Side-chain swaps in a nanobody against peptidyl-tRNA hydrolase

A surface that mixes charges with exposed hydrophobic groups poses an awkward chemical problem. Covering a nonpolar group is usually favorable, but covering a charge strips away water that something else must replace. The site considered here, on peptidyl-tRNA hydrolase, was such a surface: a helix bearing several glutamates, two aromatic rings and a lysine, next to a strand and some loops.

The target sequence was: MKQVIVMRADLNMSRGKIAAQACHGCLGAYKKTDDRILKKWESEGEKKVVLKVKDLEELFEIYELVKATNMPIYLVYDAGHTEVPRSTITCLGIGPDEDEKIDKITKDLKLLK

The binder, a nanobody (VHH), started as: EVQLVESGGGVVQPGGSLRLSCAASGFTIGSYGTYWYRQAAGIERELIAYIDEIGIAQYVDSVKGRFTISRDNSENTMYLQMNSLRAEDTGLYYCARRRENVIVGSGSRESRWHWGQGTLVTVSS

Predicted starting complex, target first:
Amino acid sequence: MKQVIVMRADLNMSRGKIAAQACHGCLGAYKKTDDRILKKWESEGEKKVVLKVKDLEELFEIYELVKATNMPIYLVYDAGHTEVPRSTITCLGIGPDEDEKIDKITKDLKLLK
Amino acid sequence: EVQLVESGGGVVQPGGSLRLSCAASGFTIGSYGTYWYRQAAGIERELIAYIDEIGIAQYVDSVKGRFTISRDNSENTMYLQMNSLRAEDTGLYYCARRRENVIVGSGSRESRWHWGQGTLVTVSS
Repeated sequence: MKQVIVMRADLNMSRGKIAAQACHGCLGAYKKTDDRILKKWESEGEKKVVLKVKDLEELFEIYELVKATNMPIYLVYDAGHTEVPRSTITCLGIGPDEDEKIDKITKDLKLLK
Repeated sequence: EVQLVESGGGVVQPGGSLRLSCAASGFTIGSYGTYWYRQAAGIERELIAYIDEIGIAQYVDSVKGRFTISRDNSENTMYLQMNSLRAEDTGLYYCARRRENVIVGSGSRESRWHWGQGTLVTVSS
């Protein structure tokens, strides 16, 4: 079992901002996950992998591929202070779910260093 | 065969409005996420908007609050309502849908999507 967070590499976020956005992705996807999967993932140590994509376009490609499955998915917005336009999309939370299911979509993505 | 045909482009003054259409054939538009891109002269295509299969819309920052993507499943057509147009919005506007069975980041951007031919929007005084 693992959870994947996919970050946009083009936003030049600080390390602290990346960490906070990844936390939103983790929590949002967790809340959508079946309890049987959560119990297994938690018992295995809550493995998380943080990957990157080049830009918003690649993030939407991953999003659409995951939406074609039954895996939990959560799109994270920066909590901007603009009242009318939507906030900036920063990352995507996927899972937790079985490694094989997640790997089918994410295996070619690079780690966030 | 998947086809996308854009229409509704034209010449408009700054601050004006325009509505683009994307007629889909060879697939049901409500079964896929669909995208709007634009291309200014000498620049590569840029994503501007996305609507998913259940109708949830997403926008890049440069168009938020000015552009609205929508869909009419009975006409198999996607729309882009563009308000408060600016000179920098000038370009060729494309609708797109992801190709099946492609690897993210592999090959060219053009090989990963089905594209329309584009419709020209010119914002000038």

Residues were numbered sequentially along each chain, without an antibody numbering scheme. All structures were computed rather than measured, as was every verdict on whether a swap strengthened, weakened or maintained binding. Each trial was made from, and compared with, the best design up to that point, called the parent sequence.

Trial 1 made the swap I103P in CDR3, the binder's third variable loop, and it was predicted to be tolerated. The starting design could not be placed reliably on the target, so there were no old contacts to compare. In the variant, the proline just grazed target L65. Proline restricts a loop's backbone, but that brought no evident benefit here, and the swap was not kept.

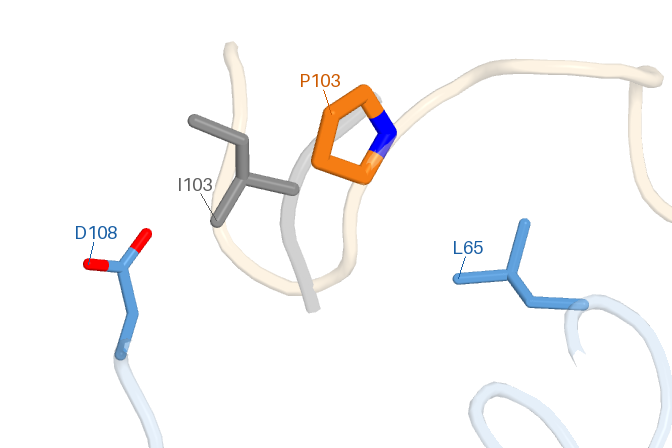
I103P near target L65 and D108, with the old side chain in gray, the new one in orange and target residues in blue. Dashes in these pictures mark polar contacts in a single prediction; the description keeps to bonds found in a majority of the models.

Trial 2 combined Y35R in CDR1 with R109Y in CDR3, and the pair was predicted to be damaging. In effect, an arginine and a tyrosine traded places, leaving the net charge unchanged. Neither the parent sequence nor the variant had a dependable position on the target, so contacts could not explain the result.

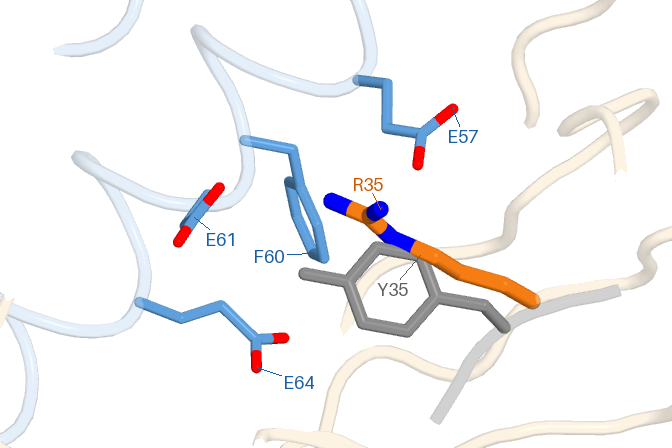
Y35R with target E57, F60, E61 and E64.

In trial 3, W113F in CDR3 was predicted to be advantageous. Where the tryptophan version had given no trustworthy complex, the phenylalanine now rested against target E61. A glutamate has a short hydrocarbon stem on which a ring can lie, and the smaller ring may have fitted where the bulkier indole did not. F113 became part of the parent sequence.

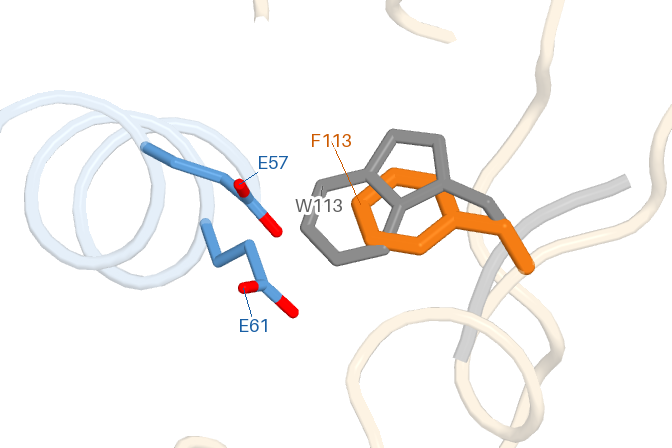
W113F beside target E57 and E61.

Trial 4 paired Y50W in CDR2 with R109Y, a combination predicted to be severely damaging. In the parent sequence, binder Y50 lay against target F60 and Y63, while binder R109 leaned on target E57 and formed a salt bridge with it. The variant could no longer be placed with confidence. An oversized ring at the aromatic patch and the loss of a charge pair were both plausible causes, and this trial could not separate them.

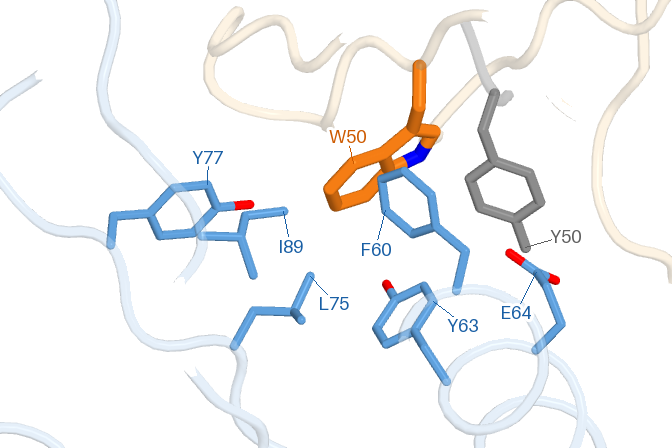
Y50W among target F60, Y63, E64, L75, Y77 and I89.

The CDR3 swap R98V, in trial 5, was predicted to be damaging. The arginine had lain along target E61 and paired with its charge, whereas the valine variant had no well-defined binding mode. Valine is short and neutral, so it probably lacked both the reach and the charge that this glutamate called for.

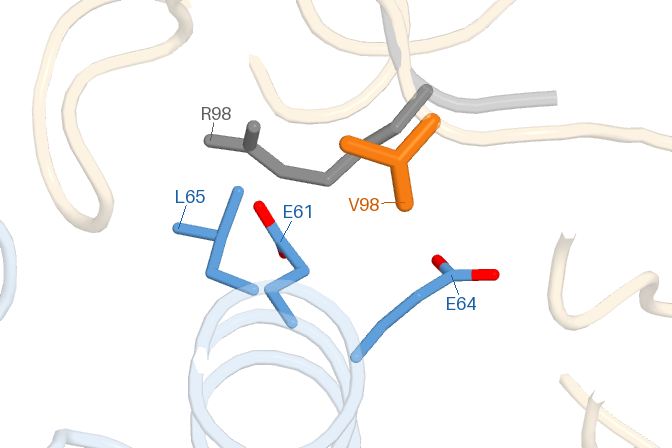
R98V with target E61, E64 and L65.

Trial 6 introduced D52M and I54D together in CDR2, and they were predicted to be tolerated. Binder D52 had touched and hydrogen-bonded to target Y63 and formed a salt bridge with target K67. Methionine replaced this with packing against target Y63 and L75. Binder I54 had only brushed K67, and the aspartate in its place found no lasting partner.

The neighbors also adjusted. Binder Y35 gained contact with target F60, and binder Y50 exchanged its packing on target Y63 for a hydrogen bond to target E64. Hydrogen bonds from the binder's G33 backbone to E64 and from binder Q58 to target Y77 disappeared. Gains and losses seemed to cancel, and neither swap was kept.

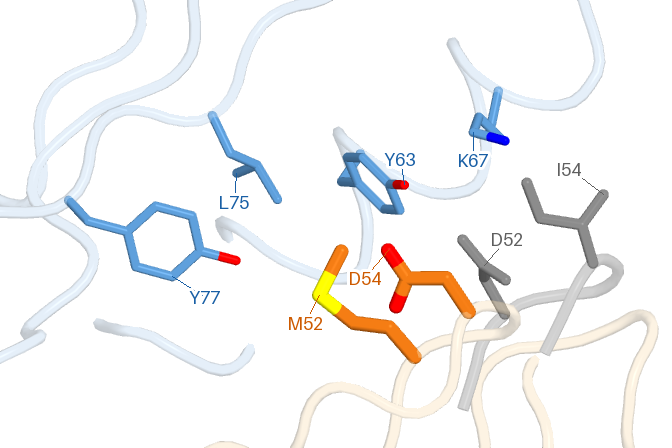
D52M and I54D with target Y63, K67, L75 and Y77.

For trial 7, the swap was I54V, which was predicted to be tolerated. Valine, like isoleucine, made only glancing contact with target K67. Trimming one carbon from a side chain that hardly met the target apparently mattered little, and the parent sequence stayed as it was.

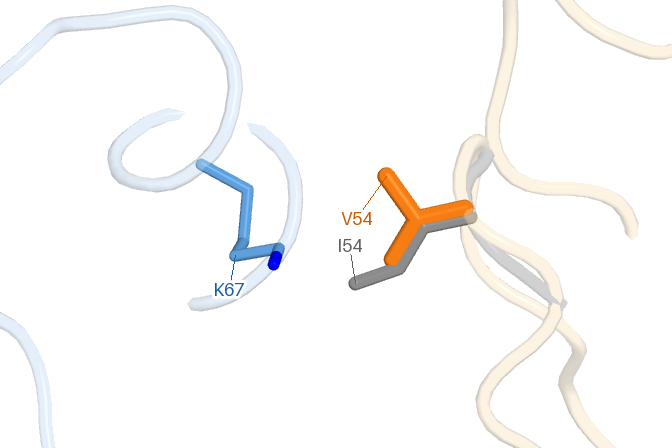
I54V next to target K67.

Trial 8 joined Q58F in CDR2 to I103P, and the result was predicted to be advantageous. Binder Q58 had lain against target F60, L75 and I89 and hydrogen-bonded to target Y77. Phenylalanine gave up that bond, kept the packing and added target Y63. At binder position 103, firm contact with target D108 faded to a light touch.

A nonpolar ring suits such a cluster of aromatic and aliphatic groups, and I103P alone had been neutral, so Q58F was the likelier contributor. That remained an inference, since the proline had been tested in a different parent sequence. Both swaps were carried forward.

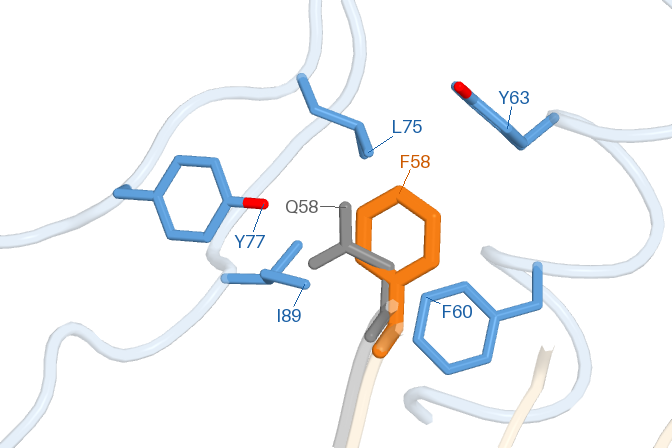
Q58F among target F60, Y63, L75, Y77 and I89.

In trial 9, R98P was predicted to be severely damaging. The arginine's packing and salt bridge with target E61 were removed, and no reliable complex emerged. As with valine, the missing charge and reach offered an explanation. Proline also removes a backbone NH and may have distorted the base of CDR3.

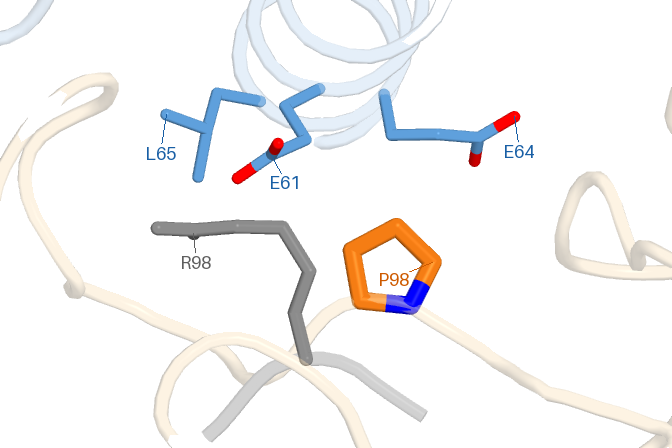
R98P with target E61, E64 and L65.

Trial 10 tested Y35H with the CDR2 swap E53W, and together they were predicted to be damaging. Binder Y35 had hydrogen-bonded to target E64, which the shorter histidine scarcely reached. Binder E53 had formed a salt bridge with target K67, while tryptophan lay across target K67 and A68 with no charge to offer. The bridge from binder D52 to K67 vanished too. Farther off, binder R112 lost a bridge to target E57 and gained one to target E58, and binder L47 met target L56. Covering the lysine while removing its acidic partners may have been costly, though neither swap was isolated.

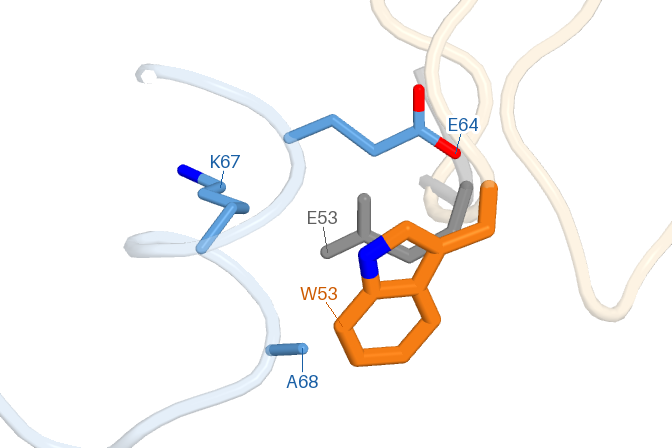
E53W beside target E64, K67 and A68.

Trial 11 made I54D on its own, and it was predicted to be advantageous. In place of the isoleucine's faint contact, the aspartate formed a salt bridge with target K67, while binder E53 lost its own bridge to that lysine. The aspartate may have been the better-placed partner, or simply better suited than a hydrocarbon to a charged neighborhood. It had made no such bridge alongside D52M in trial 6, a reminder that a swap's contacts can depend on its context. D54 entered the parent sequence.

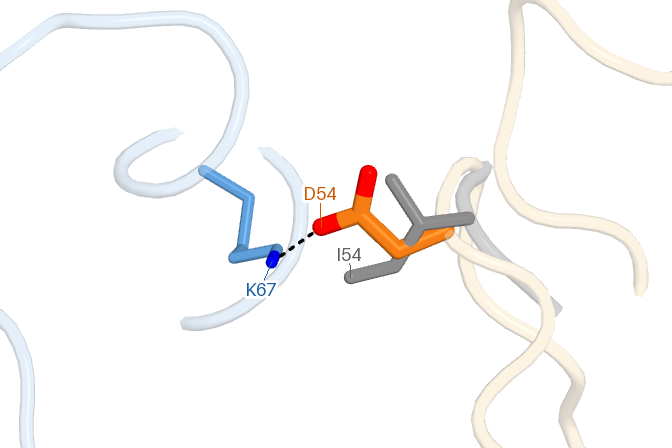
I54D next to target K67.

F113H, the swap in trial 12, was predicted to be damaging. Phenylalanine had sat firmly on target E61, but histidine only skimmed it. Binder R98 gained contact with target L65, and binder R109 came close to target K54, another positive charge. Poorer packing and that repulsion could both have contributed. Taken with trial 3, this suggested that position 113 preferred a nonpolar ring of moderate size.

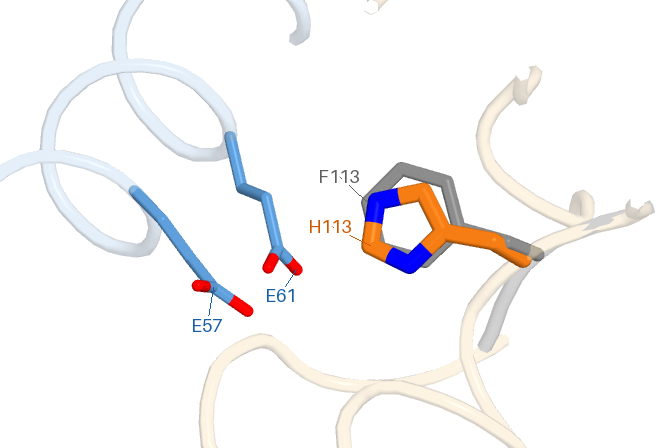
F113H beside target E57 and E61.

Trial 13 combined F58Y with V104I in CDR3, and the pair was predicted to be damaging. Tyrosine kept the packing against target F60, Y63, L75 and I89 and added a hydrogen bond to Y63. Isoleucine kept the valine's contacts with target E58, E61 and I62 and extended to target L65 and L109. These contacts did not explain the outcome. A partly buried hydroxyl or some crowding might have been responsible, but the safer lesson was that more contacts need not mean a better design.

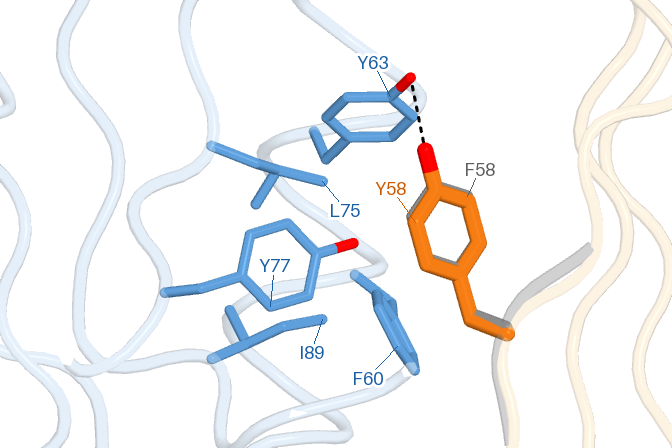
F58Y among target F60, Y63, L75, Y77 and I89.

In trial 14, Y35N was predicted to be tolerated. The tyrosine's hydrogen bond to target E64 was lost, and asparagine made no consistent contact in return. That bond therefore looked dispensable, which shifted suspicion for trial 10 toward E53W without clearing the histidine. The parent sequence retained Y35.

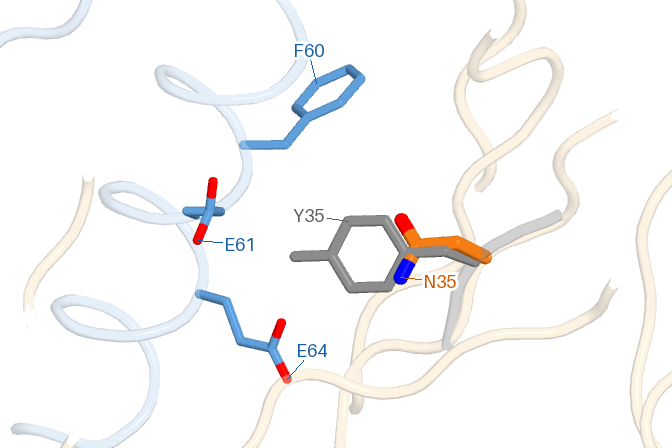
Y35N with target F60, E61 and E64.

Trial 15 put R98P and F113H together, and this was predicted to be severely damaging. Both original residues had pressed on target E61, the arginine with a salt bridge. Now the proline merely grazed target E64, and the histidine target E57 and E61. Binder Y35 gained packing on target F60 but lost its hydrogen bond to E64, which binder Y50 now touched and bonded to instead. Binder D52 lost its bridge to target K67, and binder F58 its contact with target Y63. Each swap had been unfavorable alone, and loosening the hold on E61 appeared to disturb the wider interface.

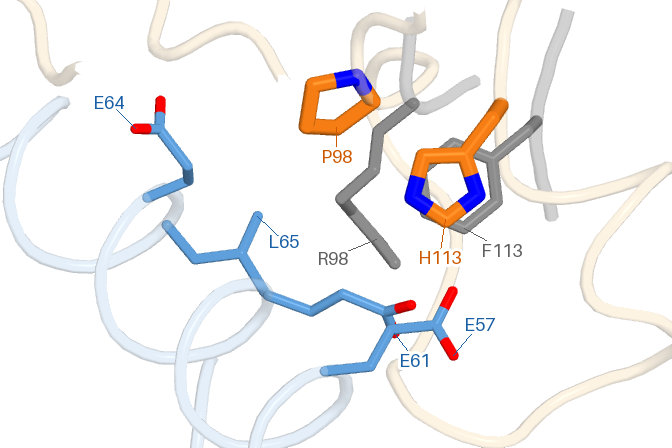
R98P and F113H with target E57, E61, E64 and L65.

Trial 16 made G33H in CDR1, which was predicted to be damaging. Glycine had hydrogen-bonded to target E64 through its backbone. Histidine instead laid its side chain against target Y63, E64 and K67, and binder D52 lost its packing on Y63. Having no side chain probably let glycine bring the backbone close to the helix, an approach that a ring would obstruct.

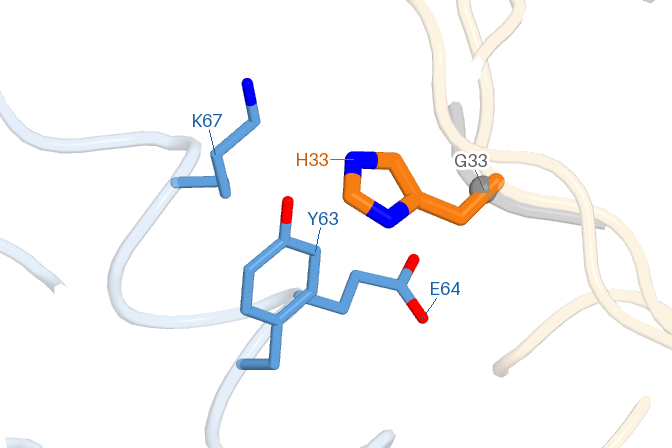
G33H beside target Y63, E64 and K67.

In trial 17, Y50R was predicted to be damaging. Tyrosine had rested on target F60 and Y63. Arginine kept F60 but left Y63 for target E64, with which it formed a salt bridge. Meanwhile, binder D52 lost its packing on Y63, and binder F58 lost target Y63 and L75 while gaining target L56. The new charge pair seemingly could not repay the disruption around the aromatic patch.

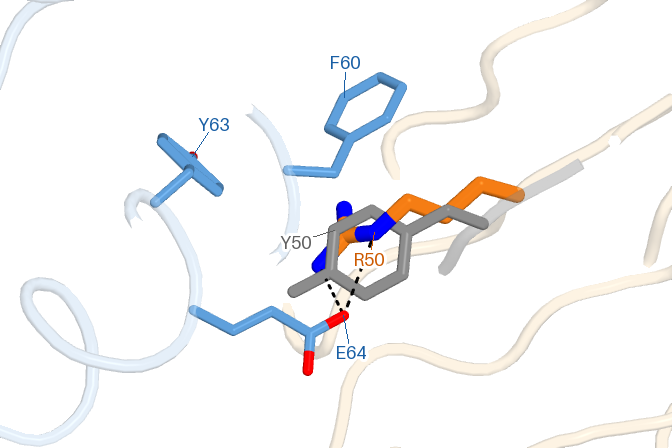
Y50R with target F60, Y63 and E64.

The best design overall was the parent sequence established in trial 11, carrying I54D, Q58F, I103P and W113F. It ranked far above the start, and its interface was predicted with moderate confidence.

Its sequence was: EVQLVESGGGVVQPGGSLRLSCAASGFTIGSYGTYWYRQAAGIERELIAYIDEDGIAFYVDSVKGRFTISRDNSENTMYLQMNSLRAEDTGLYYCARRRENVPVGSGSRESRFHWGQGTLVTVSS

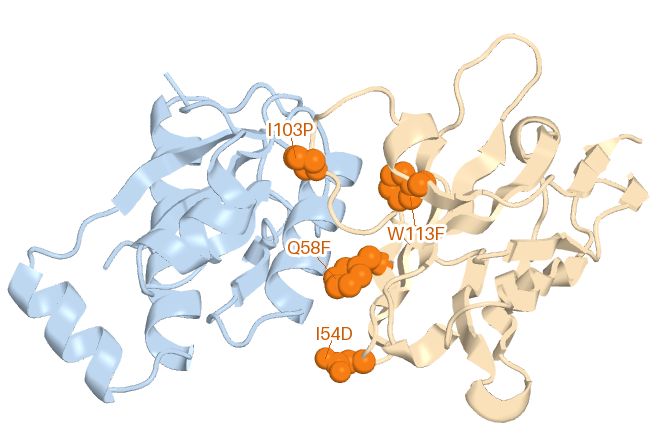
The whole final complex, with the target in pale blue, the binder in pale orange and the side chains that differ from the start as orange spheres.

The predictions favored a binder that matched each part of this site with its own chemistry. At the acidic stretch around target E57 and E61, they favored long, positive side chains: binder R98 had the clearest support, and R109 and R112 also formed salt bridges there. Beside these, phenylalanine at binder position 113 did better than tryptophan or histidine. At the hydrophobic patch of target F60, Y63, L75 and I89, the preferred residues were the binder's aromatic Y50 and F58. Around target K67, the best design offered acids, with binder D52 and D54 making the bridges, although only D54 was supported by a single swap. Binder G33 left room for a backbone hydrogen bond to target E64. Binder V104 and the framework residues Y37, L47 and K64 added contacts whose individual worth was untested.

The predictions left some freedom at binder positions 35 and 103, which accepted asparagine and proline respectively. They argued against a short neutral residue or proline at 98, bulk at 33 and arginine at 50, and, less certainly because the swaps came in pairs, against tryptophan at 50 or 53, tyrosine at 58 or 109 and isoleucine at 104. On the whole, they favored preserving the fit around target E61 and the aromatic patch over simply adding contacts.